Target: DUF4258 domain-containing protein from Candidatus Bathyarchaeota archaeon (possibly one domain of it): MIKYSIHARDKLKLLSEFSIDESIVEKSLIEPNEVYYDSLLSSPIAVKKLNEDAGVIIAFVKEDKDIKVLTIYYTTKLNKVVDAKIRSGRWIKVG

Starting design, a nanobody numbered sequentially along the chain shown: QVQLQESGGGLVQAGGSLRLSCAASGTTSSILAMGWYRQAPGKERELVAGILSAGNTYYADSVKSRFTISRDNAKNTVYLQMNSLKPEDTAVYYCAAKSLGRGWTVYWGQGTQVTVSS

Computed backbone of the complex, before any changes:
Amino acid sequence: MIKYSIHARDKLKLLSEFSIDESIVEKSLIEPNEVYYDSLLSSPIAVKKLNEDAGVIIAFVKEDKDIKVLTIYYTTKLNKVVDAKIRSGRWIKVG
Amino acid sequence: QVQLQESGGGLVQAGGSLRLSCAASGTTSSILAMGWYRQAPGKERELVAGILSAGNTYYADSVKSRFTISRDNAKNTVYLQMNSLKPEDTAVYYCAAKSLGRGWTVYWGQGTQVTVSS
């Protein structure tokens, strides 16, 4: 079962205007473009490119067979956001 | 580490069916997703179907409604039921397991040939 935190559910409601829904989250977890660890949250981060400039960033944890989505972030400046997280040392690339 | 063993490929006439199996062994608790890729001669390897540890699935448009991916959690085995097969489905099919442990690692099976004759 994929579970969404209250925060992630609120994010999905707001992001539905941009056609970001549960199916995109599911595909992003099956085939992310990149995976990082967030050293502050101690959680994996899946990054999925939607086009040249835009993408989805998903913080999640695996709980046995279940997956809990902690938050979802959409940006049209994906490379800039990811680069900033790497430069700050917060994200460590793990794939 | 994760080892993958595929089975179930072969020769079949168009319109027929095949069922591929992929058994995972080793440190399987870290597997986040498993799936099937295929590669026809002269083409790039493409994702055909995937399944999350949570049970959610994905299908490529070219196989939607004809192929079904499923998982037996007790056996750590993923199946691909391929119905209404077409000559264009001819390819080597590879099982993949995507593991999230200390890092992100993709493990591949050896591949199994599927040949669909007209």
């Amino acid at each position: 079962m994929i579970k969404y935190s209250i925060h992630a559910r609120d994010k999905l409601k707001l992001l539905s205007e941009f056609s970001i829904d549960e199916s995109i989250v599911e595909k992003s977890l099956i085939e992310p473009n990149e995976v990082y660890y967030d050293s502050l949250l101690s959680s994996p981060i899946a990054v999925k490119k939607l086009n040249e400039d835009a993408g989805v960033i998903i913080a999640f944890v695996k709980e046995d067979k279940d997956i809990k989505v902690l938050t979802i972030y959409y940006t049209t400046k994906l490379n800039k956001v990811v680069d900033a997280k790497i430069r700050s040392g917060r994200w460590i690339k793990v794939g | 580490q994760v080892q993958l063993q595929e089975s179930g490929g072969g020769l079949v006439q168009a319109g027929g069916s095949l069922r591929l199996s992929c058994a995972a062994s080793g440190t399987t608790s870290s597997i986040l997703a498993m799936g099937w890729y295929r590669q026809a001669p002269g083409k790039e390897r493409e994702l055909v179907a995937g399944i999350l540890s949570a049970g959610n699935t994905y299908y490529a448009d070219s196989v939607k409604s004809r192929f079904t991916i499923s998982r037996d959690n007790a056996k750590n085995t993923v199946y691909l039921q391929m119905n209404s097969l077409k000559p264009e489905d001819t390819a080597v099919y590879y099982c993949a397991a995507k593991s999230l442990g200390r890092g992100w690692t993709v493990y591949w099976g050896q591949g199994t040939q599927v040949t669909v004759s007209s």

Every structure and every outcome below was computed; none was measured in the laboratory.

## Variant 1: Ala54 to Val

The replacement in CDR2 came out behind in the prediction, so the starting design stayed the baseline. The binder's Ala54 had nestled against the target's Met1, Ile2 and Ile67, with backbone-to-backbone hydrogen bonds to Met1 and Lys65. Val54 kept Met1 and Ile67 but exchanged Ile2 for Asp66, and the backbone bonds were gone. Next door, Ser53 lost its hydrogen bond to the backbone of Lys65. The likely reason is size: the larger side chain seems to have pushed the loop off the strand edge.

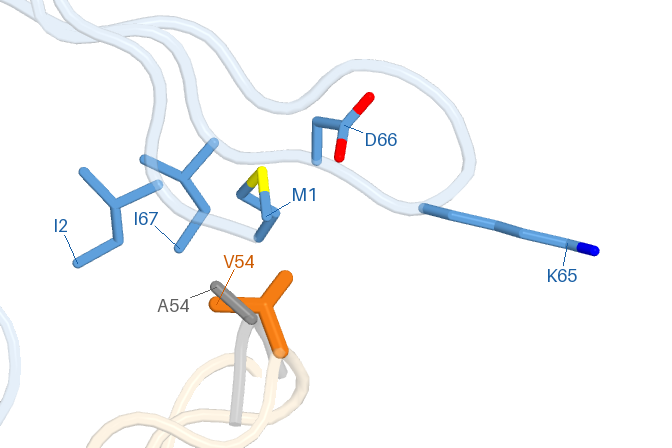
Ala54 to Val in close-up, with the old side chain in gray, the new one in orange, and the target's Met1, Ile2, Lys65, Asp66 and Ile67 in blue. Each close-up shows one of several predicted models, with close polar atoms joined by dashes; the text goes by what most predictions agree on, which may be fewer bonds.

## Variant 2: Gly103 to Arg

This CDR3 replacement came out ahead in the prediction and was carried forward, making Arg103 part of the baseline. Gly103 had only grazed the target's Val94. Arg103 made similarly light contact with Val94 and its neighbor Lys93. Two positive charges near each other would not normally be expected to help, and no new hydrogen bond or salt bridge appeared. The contacts therefore leave the gain unexplained.

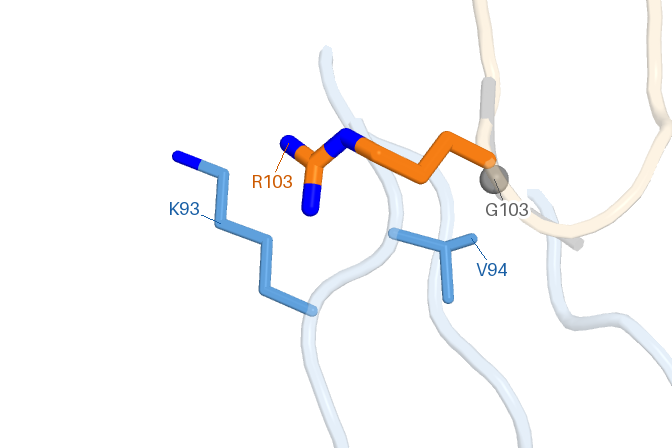
Gly103 to Arg in close-up, with the target's Lys93 and Val94.

## Variant 3: Trp104 to Tyr

Tyrosine in place of tryptophan, one position further along CDR3, came out ahead, and the computed gain put Tyr104 into the baseline. Trp104 had lain against the target's Pro32, Val35, Val94 and Gly95, its backbone paired with that of Val94. Tyr104 kept all of this. Elsewhere, the binder's Tyr37 hydrogen-bonded to Glu31, while Leu32 let go of Lys62. A smaller aromatic ring may simply suit this greasy patch better, though the nearly unchanged contacts do not prove it.

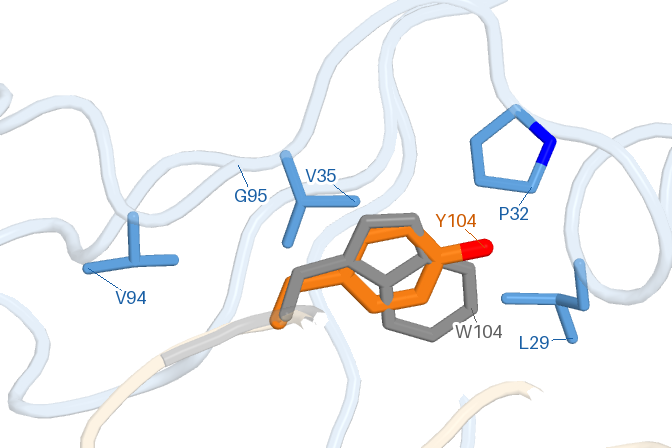
Trp104 to Tyr in close-up, with the target's Leu29, Pro32, Val35, Val94 and Gly95.

## Variant 4: Leu52 to Ala

Cutting this CDR2 side chain down to alanine left the variant far behind in the prediction, and the baseline kept Leu52. That leucine had sat among the target's Leu29, Ile30 and Ile67, an entirely hydrophobic setting. For Ala52 the model offered no placement worth trusting, so its contacts cannot be compared one by one. The probable cause is lost bulk: alanine is too small to fill the space that leucine had occupied between those three residues.

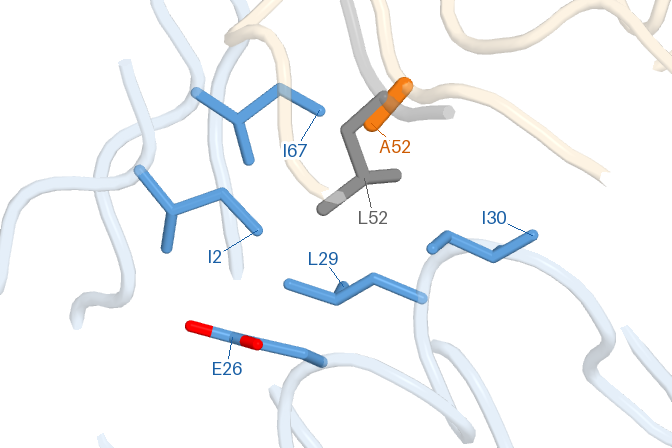
Leu52 to Ala in close-up, with the target's Ile2, Glu26, Leu29, Ile30 and Ile67.

## Variant 5: Gly50 to Ser

Serine at the start of CDR2 fell far behind in the prediction; Gly50 remained in the baseline. The glycine had merely brushed the target's Ile30. Ser50 pressed against that residue, and two contacts appeared elsewhere: Tyr58 met Ile30, and the binder's Lys98 formed a salt bridge with Glu31. On paper the interface had grown, so the contact list does not account for the drop. One possibility is that there was little room here for any side chain.

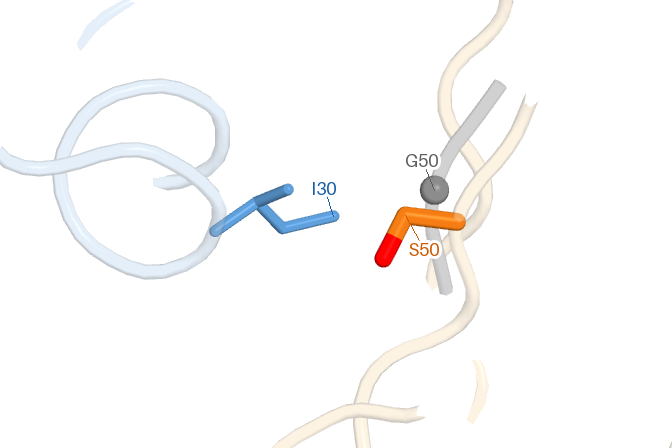
Gly50 to Ser in close-up, with the target's Ile30.

## Variant 6: Leu52 to Tyr

Here the same leucine was exchanged for a large aromatic residue, and the variant again came out far behind in the prediction. The baseline was unchanged. Leu52 still lay against the target's Leu29, Ile30 and Ile67, whereas the position of Tyr52 could not be modelled with confidence. Since both a smaller and a larger side chain failed in the computation, the pocket appears to favor something close to leucine in size.

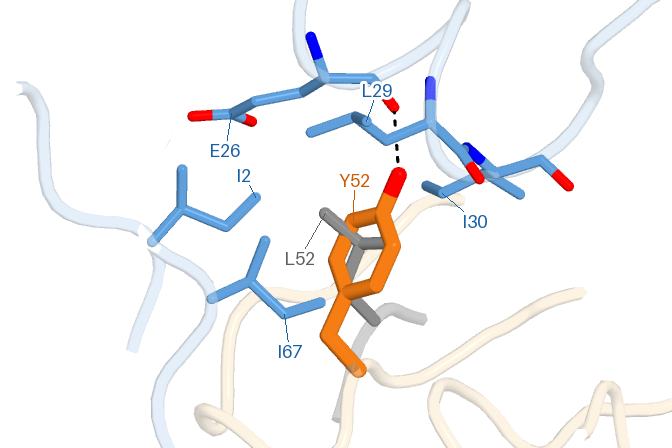
Leu52 to Tyr in close-up, with the target's Ile2, Glu26, Leu29, Ile30 and Ile67.

## Variant 7: Gly50 to Asn

Asparagine at position 50 also trailed the baseline by a wide margin in the prediction, and glycine stayed. As before, Gly50 did no more than skim the target's Ile30. No reliable arrangement emerged for Asn50, so there are no new contacts to weigh. Like serine, asparagine adds a polar side chain beside a hydrophobic isoleucine, and the two results together suggest that this tight spot tolerates neither the added size nor the polarity.

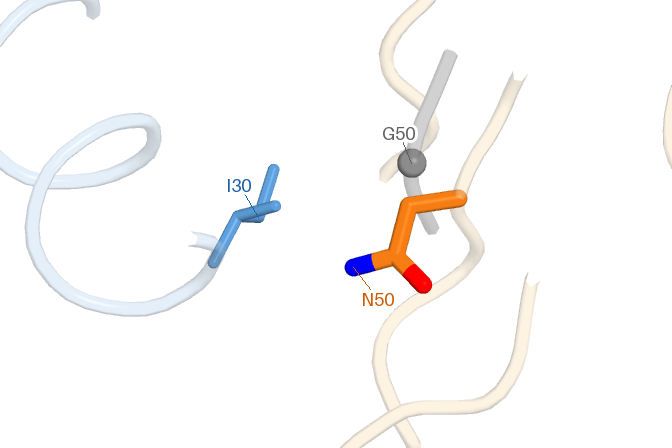
Gly50 to Asn in close-up, with the target's Ile30.

## Variant 8: Ser53 to Gln

A longer polar side chain in CDR2 came out far behind in the prediction, leaving Ser53 in the baseline. The serine side chain had hydrogen-bonded to the backbone of the target's Lys65 and rested against that residue. Gln53 reached instead to the backbones of Asp64 and Asp66 and touched Ile67. The backbone of Ser30 gained a bond to Lys62, and Leu32 met Lys62 too, but Ala54 lost its backbone bond to Lys65. The extra length probably disturbed that neighboring pairing, and the new bonds did not make up for it.

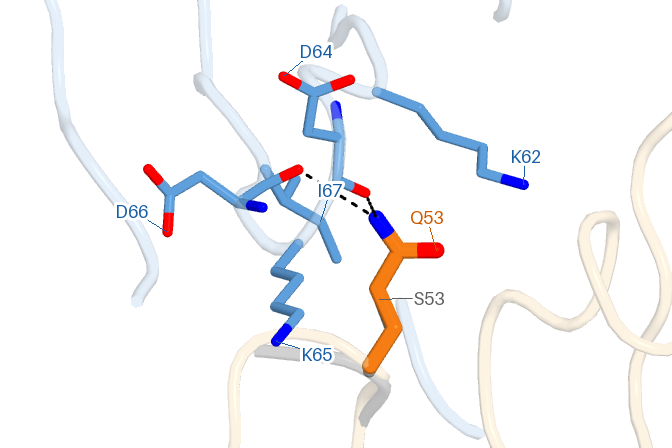
Ser53 to Gln in close-up, with the target's Lys62, Asp64, Lys65, Asp66 and Ile67.

## Variant 9: Leu32 to Trp

The bulkier CDR1 residue came out behind in the prediction, and Leu32 was retained. In the baseline it lay against the target's Phe60 and Ile67. Trp32 held both, added Lys62, and hydrogen-bonded to the backbone of Leu29. The cost appeared in CDR3, where Leu100 lost Phe60 and Tyr104 lost Pro32 and Gly95. A plausible reading is that the large ring crowded its neighbors, giving up more than it gained.

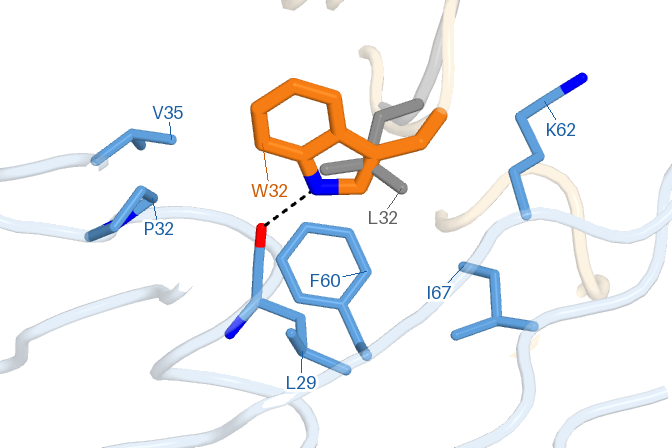
Leu32 to Trp in close-up, with the target's Leu29, Pro32, Val35, Phe60, Lys62 and Ile67.

## Variant 10: Tyr58 to Trp

This replacement near the end of CDR2 came out ahead in the prediction, and Trp58 joined the baseline. Tyr58 had stacked against the target's Lys27, and Trp58 did the same. The differences lay at the binder's Asn56, which picked up contact with Met1 and a side-chain hydrogen bond to the backbone of Ile2. A broader aromatic surface may cover the long lysine side chain better while helping to settle Asn56, though the contacts only hint at this.

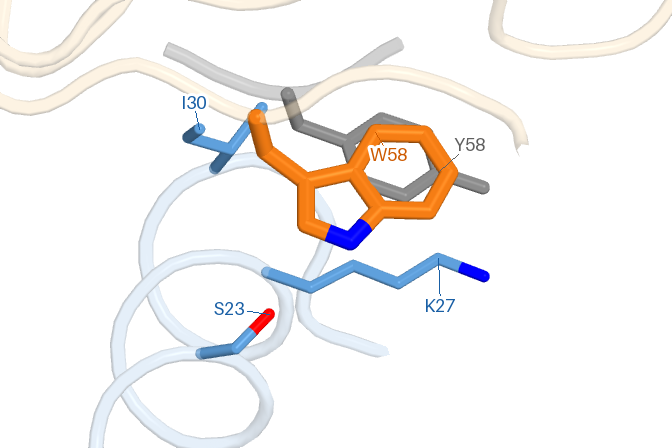
Tyr58 to Trp in close-up, with the target's Ser23, Lys27 and Ile30.

## Variant 11: Ser99 to Thr

One extra methyl group in CDR3 left the prediction about level with the baseline, which kept Ser99. Neither the serine nor the threonine made any lasting contact with the target. With the side chain away from the interface and the change in size so small, a flat result is what one would expect.

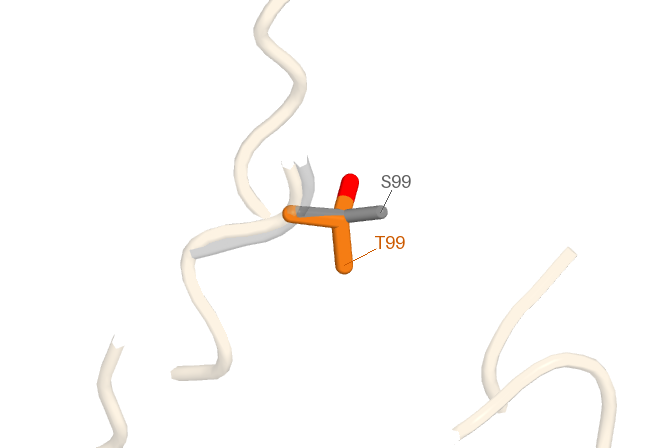
Ser99 to Thr in close-up, with no target residue close enough to be drawn.

## Variant 12: Thr105 to Ile

Swapping a polar side chain for a greasy one of similar size, just after Tyr104, made next to no difference to the prediction. Thr105 stayed in the baseline. No steady contact with the target existed before the replacement, and none formed after it. The side chain's character probably mattered little because it did not meet the target.

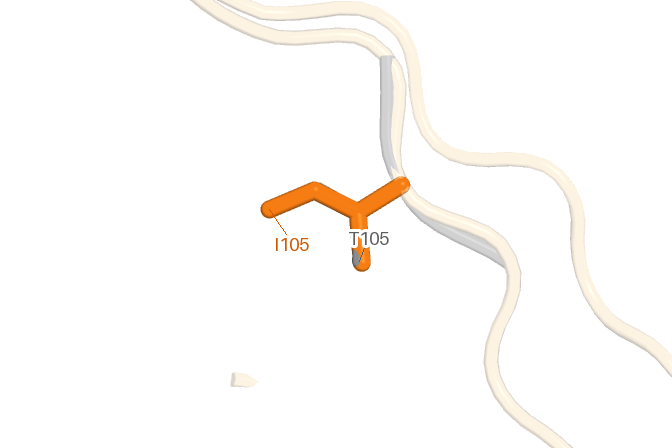
Thr105 to Ile in close-up, with no target residue close enough to be drawn.

## Variant 13: Ser53 to Tyr

Tyrosine at position 53 came out behind in the prediction, and the baseline held on to serine. Where Ser53 had bonded to the backbone of the target's Lys65, Tyr53 spread over Lys62, Lys65 and Ile67 and hydrogen-bonded to the backbone of Asp66. Around it, the backbone of Ser29 lost its bond to Lys62, while Ala54 gave up Ile2 and its backbone bond to Lys65, gaining only Asp66. As with glutamine, a large side chain seems to have won contacts of its own at its neighbors' expense.

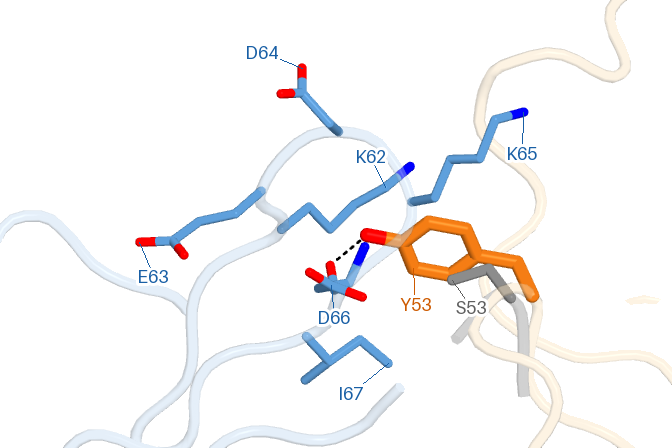
Ser53 to Tyr in close-up, with the target's Lys62, Glu63, Asp64, Lys65, Asp66 and Ile67.

## Variant 14: Tyr104 to Val

Removing the aromatic ring from position 104 put the variant far behind in the prediction, so Tyr104 stayed. Val104 still touched the target's Val35, Val94 and Gly95 and kept the backbone pairing with Val94, but Pro32 was out of its reach. Farther away, Tyr37 no longer pressed on Glu31, Asn56 lost Met1 and the backbone of Ile2, and the binder's Arg71 came near Lys65, which carries the same charge. Valine was probably too small to cover the patch that an aromatic ring had filled.

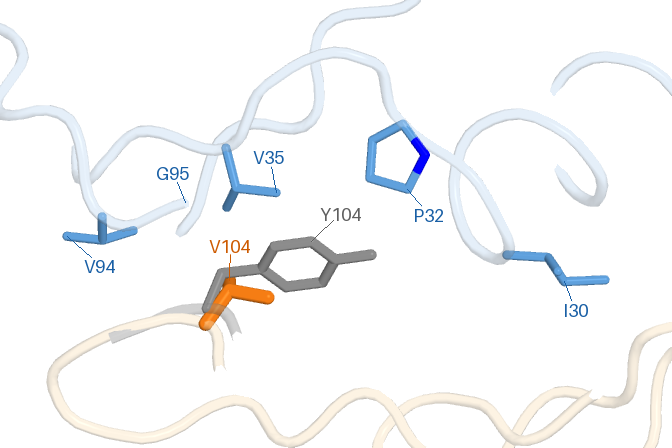
Tyr104 to Val in close-up, with the target's Ile30, Pro32, Val35, Val94 and Gly95.

## Variant 15: Ser53 to Gly

With the side chain at position 53 removed altogether, the variant came out far behind in the prediction, and the baseline kept Ser53. Gly53 grazed the target's Lys65 without the hydrogen bond that the serine side chain had made to its backbone. Ala54 also lost Ile67, and Asn56 lost Met1. The missing hydroxyl is the simplest explanation, although glycine's extra flexibility may have contributed.

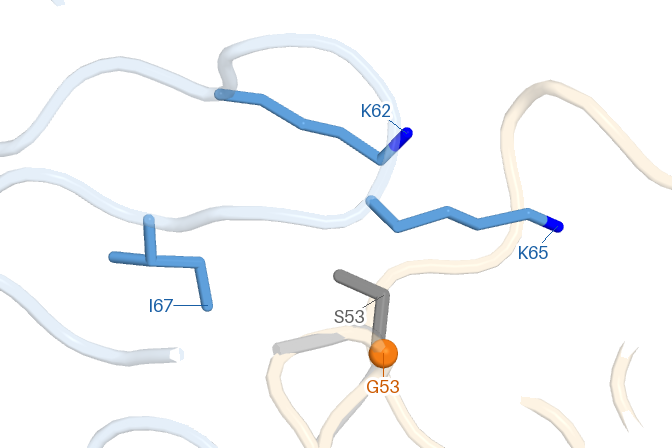
Ser53 to Gly in close-up, with the target's Lys62, Lys65 and Ile67.

## Variant 16: Asn56 to Trp

Tryptophan in the middle of the CDR2 contact zone came out far behind in the prediction, and Asn56 remained. The asparagine had touched the target's Met1, Ile2 and Glu26, with side-chain hydrogen bonds to Glu26 and to the backbone of Ile2. Trp56 could not be placed with any certainty. It is much larger and cannot replace both of asparagine's polar contacts, which probably explains the fall.

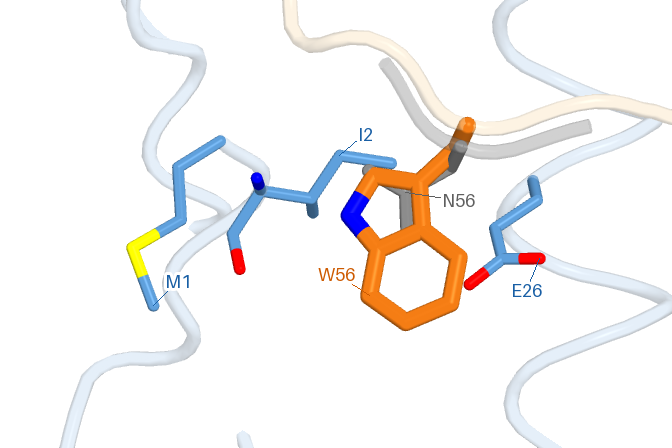
Asn56 to Trp in close-up, with the target's Met1, Ile2 and Glu26.

## Variant 17: Ser30 to Leu

A hydrophobic residue in CDR1 came out roughly even with the baseline in the prediction, and Ser30 was kept. The serine had only skirted the target's Lys62, and the leucine did likewise. A side chain at the margin of the interface would be expected to have little influence either way.

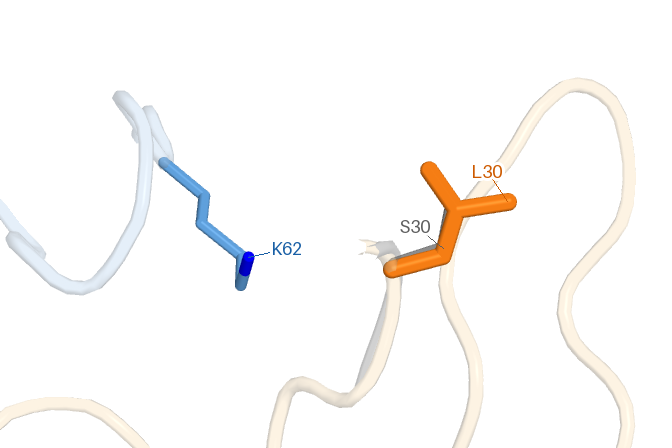
Ser30 to Leu in close-up, with the target's Lys62.

## Variant 18: Ser29 to Leu

The neighboring CDR1 replacement also finished about equal to the baseline in the prediction, which retained Ser29. This position did contact the target, but through its backbone, which hydrogen-bonded to Lys62. Leu29 preserved that bond. Because the side chain was not the part making the contact, its loss of polarity apparently counted for little.

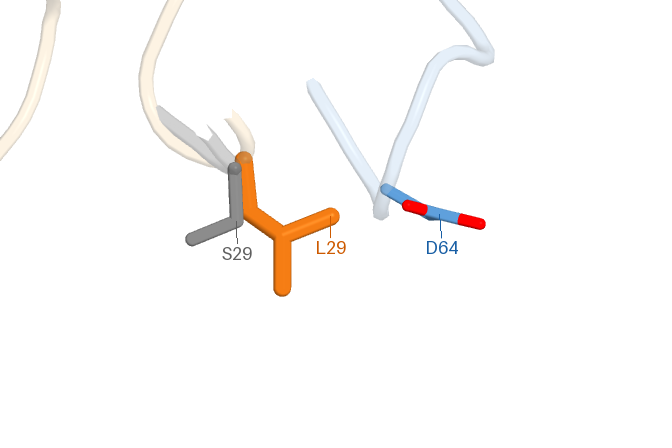
Ser29 to Leu in close-up, with the target's Asp64.

## Final design

The best design overall was the baseline after Variant 10, carrying Gly103 to Arg, Trp104 to Tyr and Tyr58 to Trp. It came out far ahead of the starting design in the prediction, with a confidently modelled interface.

Final sequence: QVQLQESGGGLVQAGGSLRLSCAASGTTSSILAMGWYRQAPGKERELVAGILSAGNTWYADSVKSRFTISRDNAKNTVYLQMNSLKPEDTAVYYCAAKSLGRRYTVYWGQGTQVTVSS

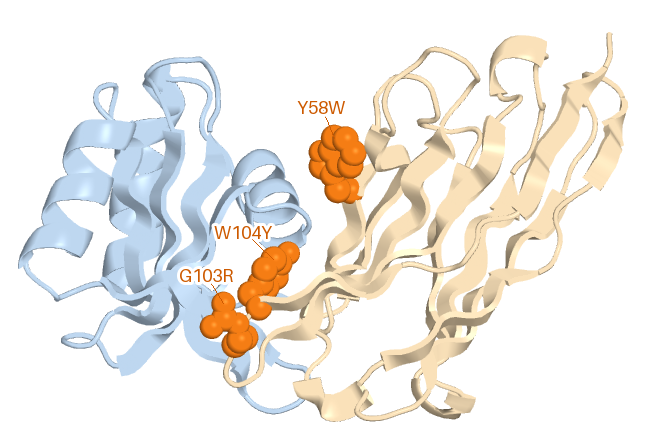
The whole final complex, with the target in pale blue, the nanobody in pale orange, and the side chains that differ from the start as orange spheres.

## What this target wants from a binder

The predictions favored a CDR2 that fits closely. Position 52 called for leucine among the target's Leu29, Ile30 and Ile67; alanine and tyrosine both fell far behind. Position 50 was best left as glycine beside Ile30. At position 53, a small hydroxyl side chain that bonds to the backbone of Lys65 did better than glycine, glutamine or tyrosine. Alanine at 54 beat valine, the only alternative tried, and kept its backbone bonds to Met1 and Lys65. Asparagine at 56 supplied polar contacts to Glu26 and Ile2 that tryptophan could not replace.

Aromatic side chains were favored at two places. Tryptophan improved on tyrosine at 58, against Lys27. At 104, against Pro32, Val35, Val94 and Gly95, tyrosine came out ahead of tryptophan and far ahead of valine. In CDR1, leucine at 32 suited Phe60 and Ile67 better than tryptophan did. Arginine at 103 helped in the prediction, but for no reason visible in its contacts, so it should not be read as a general call for positive charge near Lys93.

Positions 29, 30, 99 and 105 tolerated the single replacement tried at each, which makes them candidates for changes made for other reasons. Tyr37, Leu47, Lys98 and Leu100 also touched the target but were never varied, so their importance remains open. The main things to avoid are bulk in the tight parts of CDR2, the loss of side chains that fill hydrophobic space, and new contacts that cost neighboring residues theirs: several variants gained bonds or contacts and still came out behind.